The starting design is a nanobody that sits against a mostly helical patch of bacterial holo-[acyl-carrier-protein] synthase, touching it with all three CDR loops. Nothing here has been measured in a laboratory: the structures and all effects on binding are computed predictions.

Target sequence: MIFGVGIDLVEIGRIETILKKWEEKFLCRIYSAEEIRYCNQRARPAVHFAARFAVKEAFLKAIGLGMGGGVRFRDIETIHDERGKPVLKLAGGASSFLEAHEIRAVHLTISHTNAHATAIVILER

Starting design: QLQLVESGGGLVQAGGSMRLSCAASRNTLLYIMGWHRQAPGKQRELVAKIFTFRTEYADSVKGRFTISRDNTKNTVYLQMNSLKVEDTAVYYCAAKEIFGGKSYWGQGTQVTVSS

The two are predicted to dock like this:
Amino acid sequence: MIFGVGIDLVEIGRIETILKKWEEKFLCRIYSAEEIRYCNQRARPAVHFAARFAVKEAFLKAIGLGMGGGVRFRDIETIHDERGKPVLKLAGGASSFLEAHEIRAVHLTISHTNAHATAIVILER
Amino acid sequence: QLQLVESGGGLVQAGGSMRLSCAASRNTLLYIMGWHRQAPGKQRELVAKIFTFRTEYADSVKGRFTISRDNTKNTVYLQMNSLKVEDTAVYYCAAKEIFGGKSYWGQGTQVTVSS
Repeated sequence: MIFGVGIDLVEIGRIETILKKWEEKFLCRIYSAEEIRYCNQRARPAVHFAARFAVKEAFLKAIGLGMGGGVRFRDIETIHDERGKPVLKLAGGASSFLEAHEIRAVHLTISHTNAHATAIVILER
Repeated sequence: QLQLVESGGGLVQAGGSMRLSCAASRNTLLYIMGWHRQAPGKQRELVAKIFTFRTEYADSVKGRFTISRDNTKNTVYLQMNSLKVEDTAVYYCAAKEIFGGKSYWGQGTQVTVSS
């Protein structure tokens, strides 16, 4: 049974502007060490930062709580499985939410153009 | 245990150019990389720093100096153009962990700008 679905669309240029202006401590509040390492290795880091931001927003929309309720952006981590597919790794308040609502499956897909990144998150009971 | 080794310093005439290199012992993807300098009798000051594609420069070097990095070589560069006698200093490579705040320093390289 589908518990929730979230989609988000992020303009890459806005993320790039933010990344040029923000102090590094703000970046660390949004992204995990693993996410930063991955993005910094890419030819266009802003594309991949925007994609991870879209994933975090899509997850929050899928649970329906918005930014309140003890779920940090950094708790919603995009990693890769053994085949290179992006998957969610959840910690803290995000992991606790899944346990409390008996969410048994989390699905993620990401797409981007030169200008936008998007993500869909599907939560299943 | 991150080790930083600077190279490229030396003597140069005013108006000239010089490129400093800083080789790191491992990747620096989670570090703010930077250059600092210390002139005789003065405090060490930030010259330039870089993280991702965000850069910051001291006002005294803006438009003349460029920090860059090559992640495939774990190396950070400082391109110094239009050098002035006032740029004479020991230049230090620095790395600061973005999550832990721990800092690492190289041994420094002397840059001397003659008139």

Numbering is sequential along each chain, not by an antibody scheme. The binder's CDR1 reaches target R37, N40 and Q41, its CDR2 lies against K20, E24 and P45, and its CDR3 covers C28, A33 and I36. This design is the first running best.

Q: What does L30F/R54L do? Binder L30 rests on target A33, I36 and R37, while binder R54 hydrogen-bonds to the target's K20 backbone and forms a salt bridge with E24.

A: The design is far inferior by the score and has no reliably predicted pose. Leucine cannot keep the salt bridge, and phenylalanine may crowd the helix, but either edit could be responsible.

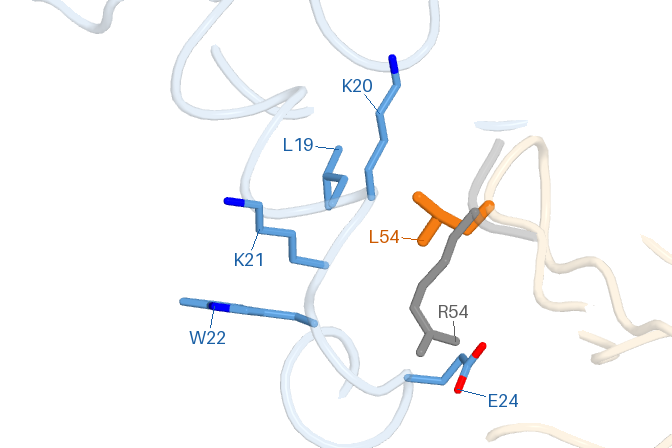
R54L overlaid on the earlier pose near target K20 and E24, with the old side chain gray, the new one orange and target residues blue. Each close-up shows one of several predicted models, with close polar atoms joined by dashes; the text goes by what most predictions agree on, which may be fewer bonds.

Q: How does K96A fare, at a CDR3 lysine with no steady contact with the target?

A: It scores as inferior, and its placement is uncertain. Direct contacts do not explain this; the lysine may help shape its loop.

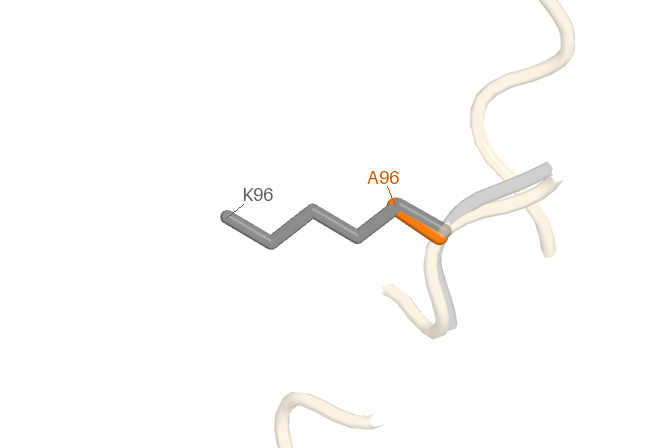
K96A, with no target residue close enough to be drawn.

Q: What about R54E, which reverses the charge of the arginine paired with target E24?

A: By the score it is far inferior, with no dependable pose. A carboxylate probably repels E24, and it cannot donate the hydrogen bond to the target's K20 backbone.

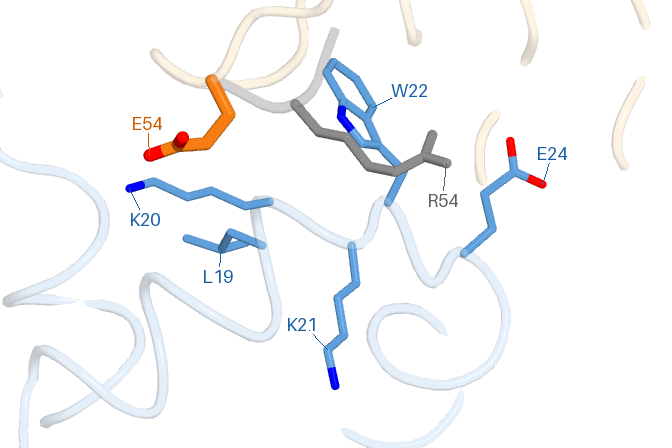
R54E beside target K20, K21 and E24.

Q: Binder I32 touches target E24, and binder T52 hydrogen-bonds to target N40 while resting on P45. What follows from I32K/T52W?

A: The result is far inferior to the running best, and no clear pose emerges. Tryptophan may be too large for threonine's place, though the lysine could also contribute.

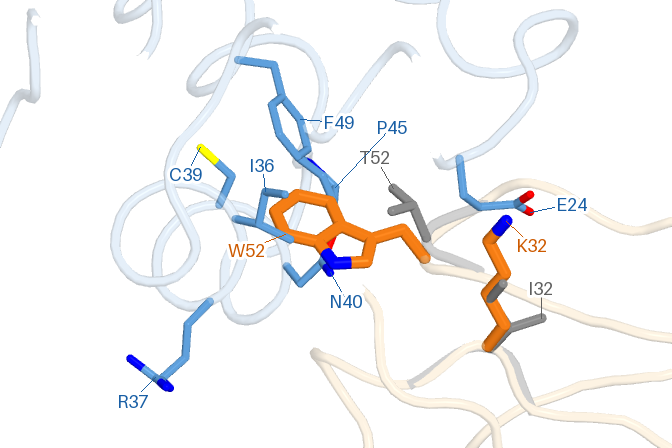
I32K/T52W overlaid on the earlier pose near target E24, N40 and P45.

Q: How does I32Q/I98M compare? The first isoleucine meets target E24, the second C28 and I36.

A: The score rates it far inferior, and the binder cannot be placed with confidence. Both edits exchange a stiff, branched side chain for a flexible one, which may loosen the packing.

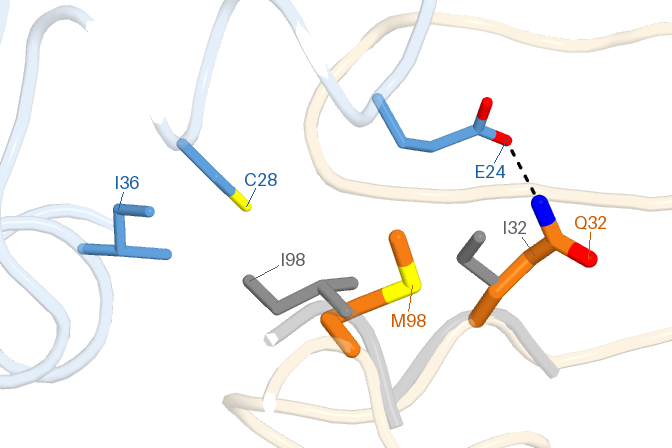
I32Q/I98M with target E24, C28 and I36.

Q: What happens with L30P/I98D, where the leucine lies on target A33, I36 and R37 and the isoleucine on C28 and I36?

A: This design is far inferior by the score, its pose unresolved. Proline may distort CDR1, and aspartate would bring a charge against nonpolar side chains, where shedding its water is costly.

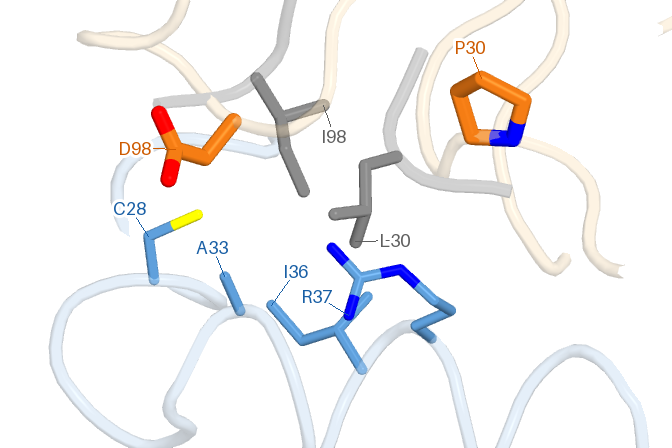
L30P/I98D with target C28, A33, I36 and R37.

Q: What does L30N do alone, replacing the same leucine on target A33, I36 and R37?

A: It is inferior by the score. The asparagine touches target I36 and hydrogen-bonds to the backbone of A33 and R37, but those bonds apparently do not repay the loss of nonpolar surface.

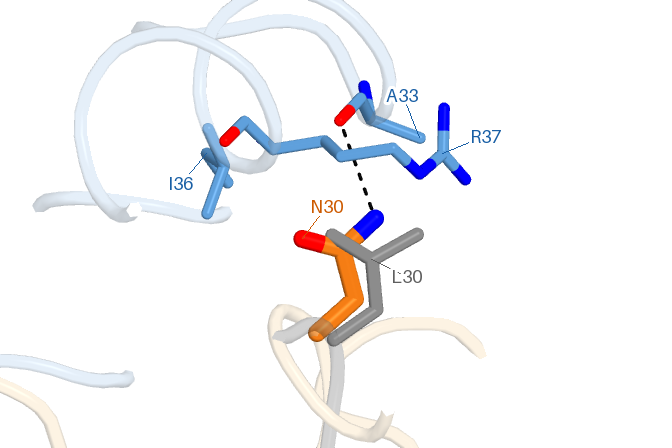
L30N against target A33, I36 and R37.

Q: Binder L29 lies along target R37, N40 and Q41, and binder F51 leans on target E24 and L27. How does L29K/F51I do?

A: It scores as far inferior and yields no trustworthy pose. Lysine may be repelled by target R37, although its effect cannot be separated from that of F51I.

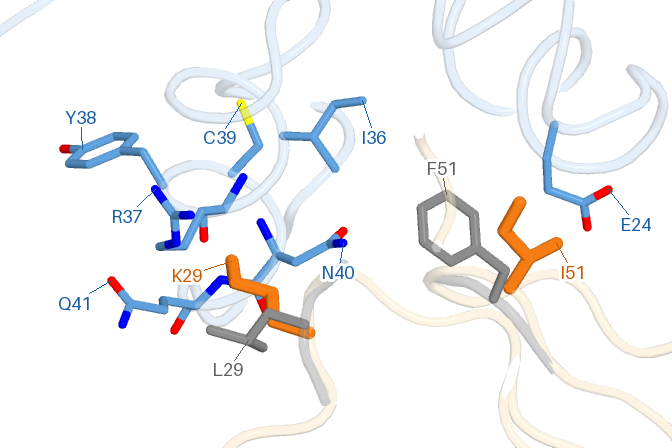
L29K/F51I overlaid on the earlier pose near target E24, R37, N40 and Q41.

Q: What comes of I32L/T52N, at the isoleucine touching target E24 and the threonine bonded to target N40?

A: The pair is inferior by the score, and the pose is uncertain. Each edit keeps the general chemistry of its position, which suggests that shape matters at one or both.

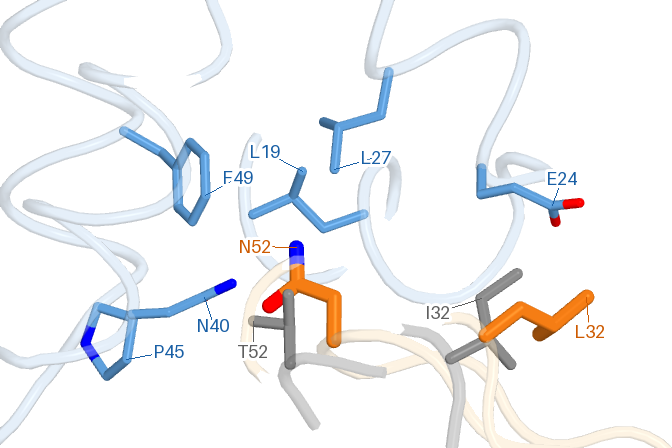
I32L/T52N with target E24, N40 and P45.

Q: Binder T28 has no steady partner, whereas binder I98 meets target C28 and I36. What does T28V/I98D give?

A: A far inferior design by the score, with no settled placement. Both designs containing I98D fall heavily, which casts suspicion on the aspartate without isolating it.

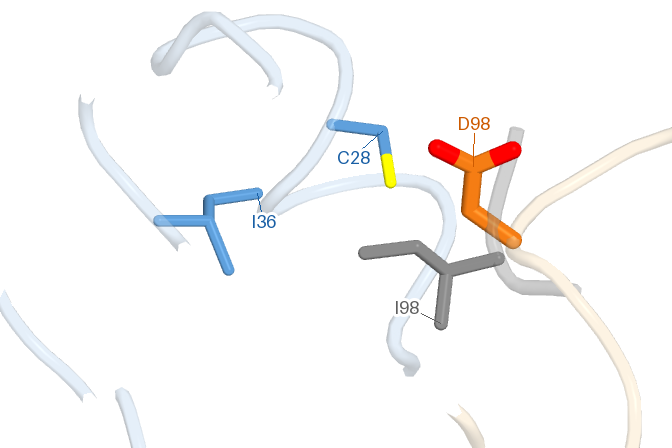
I98D overlaid on the earlier pose beside target C28 and I36.

Q: What is the effect of F99M, where the ring covers target C28, A33 and I36?

A: The score is about level, and the running best stays. Methionine keeps target C28 and A33 but loses I36, while binder R54 gains a hydrogen bond to the target's K21 backbone. A ring seems dispensable here.

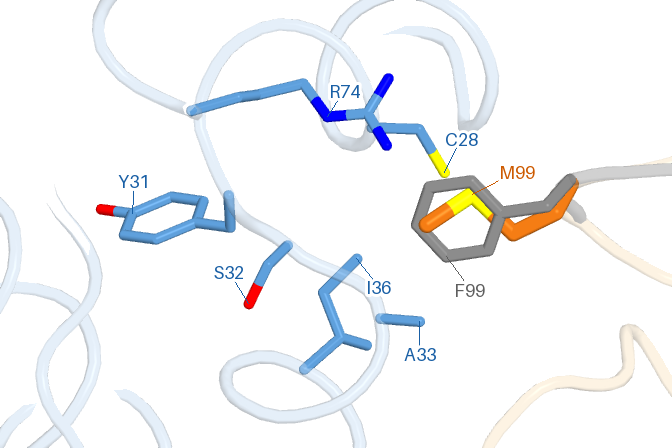
F99M near target C28, A33 and I36.

Q: Binder F53 sits among target E16, L19, K20, P45 and A46. How does F53K fare?

A: It is far inferior by the score, with no reliable pose. Lysine lacks the ring's broad nonpolar face and would bring a positive charge near target K20, both plausible costs.

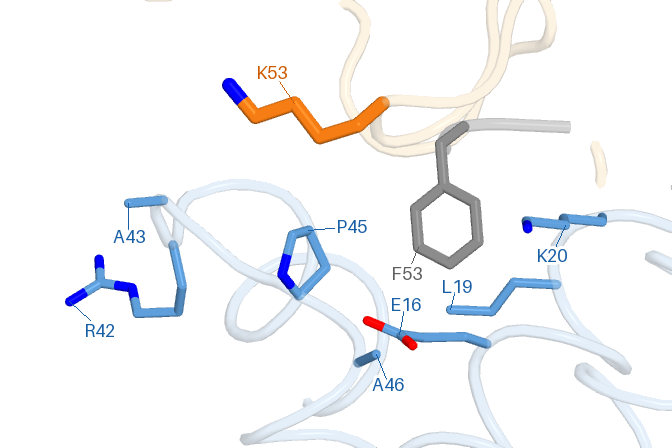
F53K among target E16, L19, K20, P45 and A46.

Q: And I32K/F53N, which replaces that ring together with the isoleucine on target E24?

A: The score marks it far inferior, and its placement is unclear. A small amide probably cannot fill the ring's space, though I32K may share the blame.

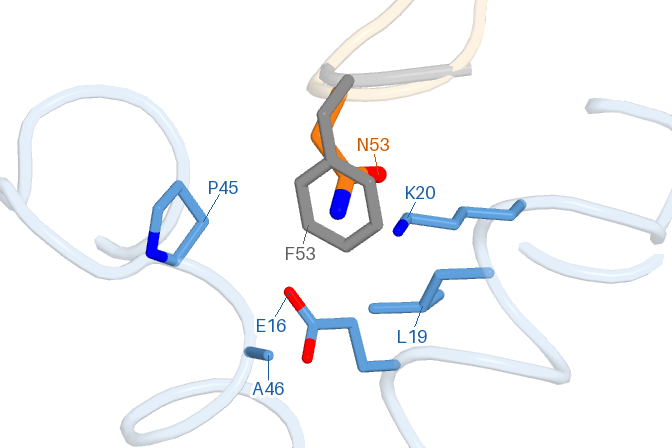
F53N overlaid on the earlier pose near target L19, K20 and P45.

Q: What does F53H do at the same site, between target E16, L19, K20, P45 and A46?

A: It scores as inferior. Histidine retains only target K20 and P45, so the smaller, more polar ring appears to fill the site incompletely.

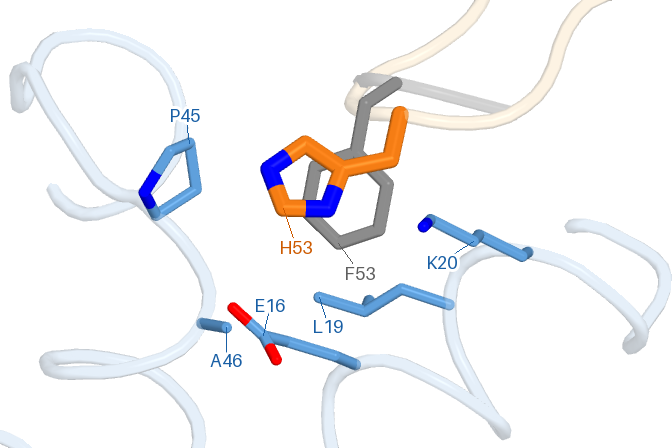
F53H with target L19, K20, P45 and A46.

Q: How about F53Y, which adds a hydroxyl to the ring touching those same residues?

A: This design is superior by the score and becomes the running best. Tyrosine keeps target L19, K20, P45 and A46, gives up E16 and hydrogen-bonds to the A46 backbone. The backbones of binder Y53 and R54 now bond to target E23, while binder F51 leaves target L27. Added hydrogen bonds around a full-sized ring probably explain the gain.

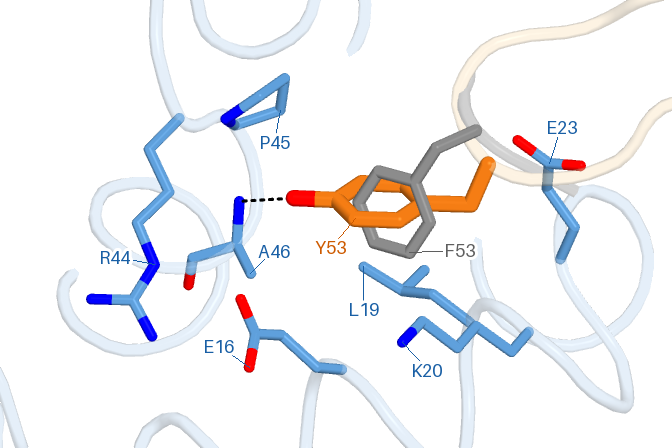
F53Y among target L19, K20, E23, P45 and A46.

Q: With F53Y carried forward, what does L30V/Y53F do? The leucine contacts target A33, I36 and R37, and the tyrosine bonds to target A46.

A: It is inferior to the running best by the score. Valine loses target A33; phenylalanine reaches target F49 but forfeits the bond to A46. Binder R54 also stops resting against target K20 and E23. Undoing the tyrosine may account for the drop, leaving valine's role unclear.

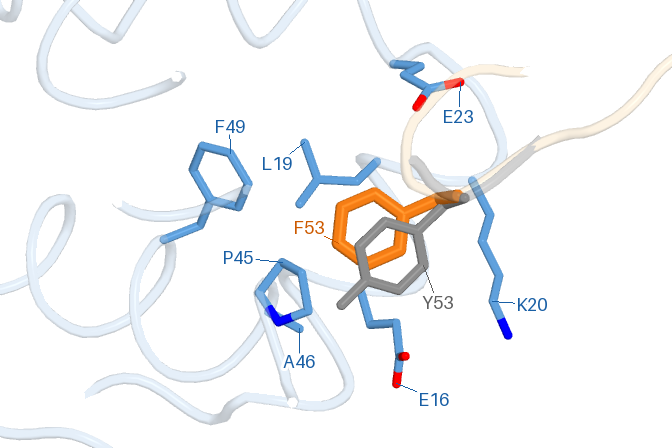
Y53F with target E23, P45, A46 and F49.

Q: What about F51G/Y53F? Binder F51 now lies against target E23 and E24, and binder Y53 bonds to target A46.

A: The score finds it superior, making it the running best. Glycine only grazes target E23, while binder F53 contacts target E16, L19, K20, E23, P45, A46 and F49. Binder I32, I98 and F99 gain target E23, L27 and S32, respectively. This design differs from the start only by F51G, so that edit earns the gain over the start, perhaps because removing the ring lets neighbouring residues settle closer.

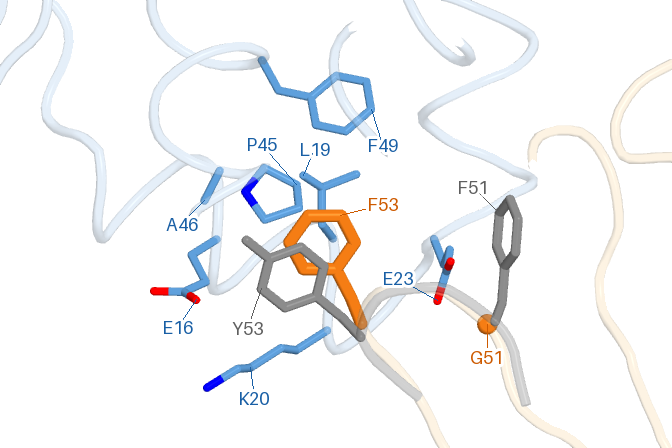
F51G/Y53F near target L19, E23, P45 and F49.

Q: With F51G carried forward, how does L30V/F99V compare? The leucine touches target A33, I36 and R37, and the phenylalanine C28, S32, A33 and I36.

A: Superior by the score, it takes over as the running best. Binder V30 keeps only target R37, and binder V99 merely brushes the surface. Binder K49 gains a salt bridge to target E24 and binder R54 reaches target W22, though binder F53 loses target E16. Smaller side chains may let the binder shift in favor of CDR2, but neither edit can be credited alone.

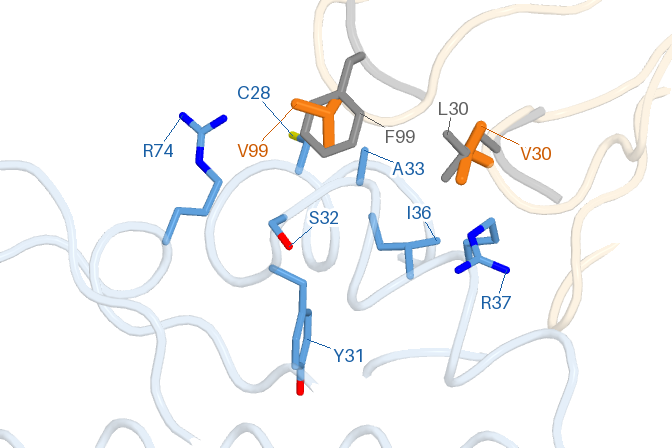
L30V/F99V near target C28, A33, I36 and R37.

Q: On top of those edits, what does N27Q/I98L do? Binder N27 has no steady contact, and binder I98 lies against target E24, L27, C28 and I36.

A: It is inferior by the score and is not kept. Glutamine reaches target R37, but leucine loses target C28. Isoleucine's branching may suit this patch better, although the glutamine could also matter.

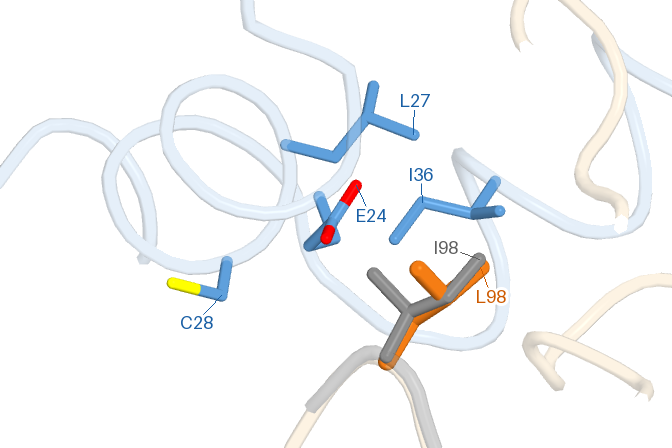
I98L against target E24, L27, C28 and I36.

The best design overall is L30V/F51G/F99V, which is far superior to the start by the score and has a confidently predicted interface.

Final design: QLQLVESGGGLVQAGGSMRLSCAASRNTLVYIMGWHRQAPGKQRELVAKIGTFRTEYADSVKGRFTISRDNTKNTVYLQMNSLKVEDTAVYYCAAKEIVGGKSYWGQGTQVTVSS

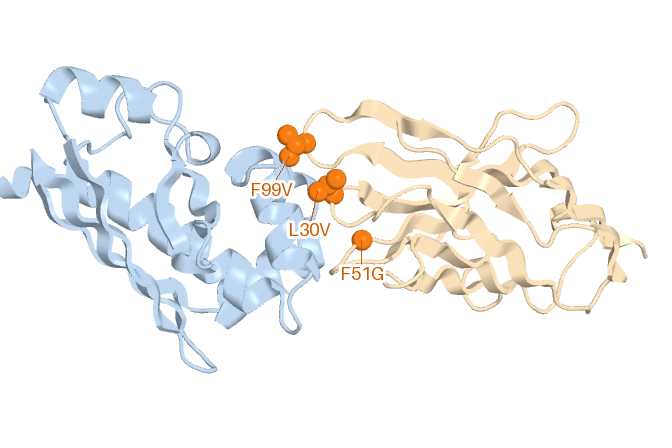
The whole final complex, with the target pale blue, the binder pale orange and side chains that differ from the start as orange spheres.

The predictions favor an interface centred on CDR2. Binder position 53 wants a full-sized aromatic ring against target L19, K20, P45 and A46: tyrosine is preferred alongside F51, and only phenylalanine is tried alongside G51. Around it, the favored binder has glycine at 51, T52 hydrogen-bonded to target N40, R54 lying along target K20 to E23, and K49 paired with target E24. The backbone of binder residues 52 to 54 also bonds to target E23.

On the flanks, the predictions favor nonpolar side chains: binder L29 on target R37, N40 and Q41, binder I32 on target E23 and E24, and binder I98 on target L27, C28 and I36. Valines at binder positions 30 and 99 do well as a pair, so more bulk is not always useful.

Single edits argue against lysine or histidine at binder position 53, glutamate at 54, asparagine at 30 and alanine at 96. Paired edits suggest, less firmly, avoiding charge at 29, 32 and 98 and a bulky side chain at 52.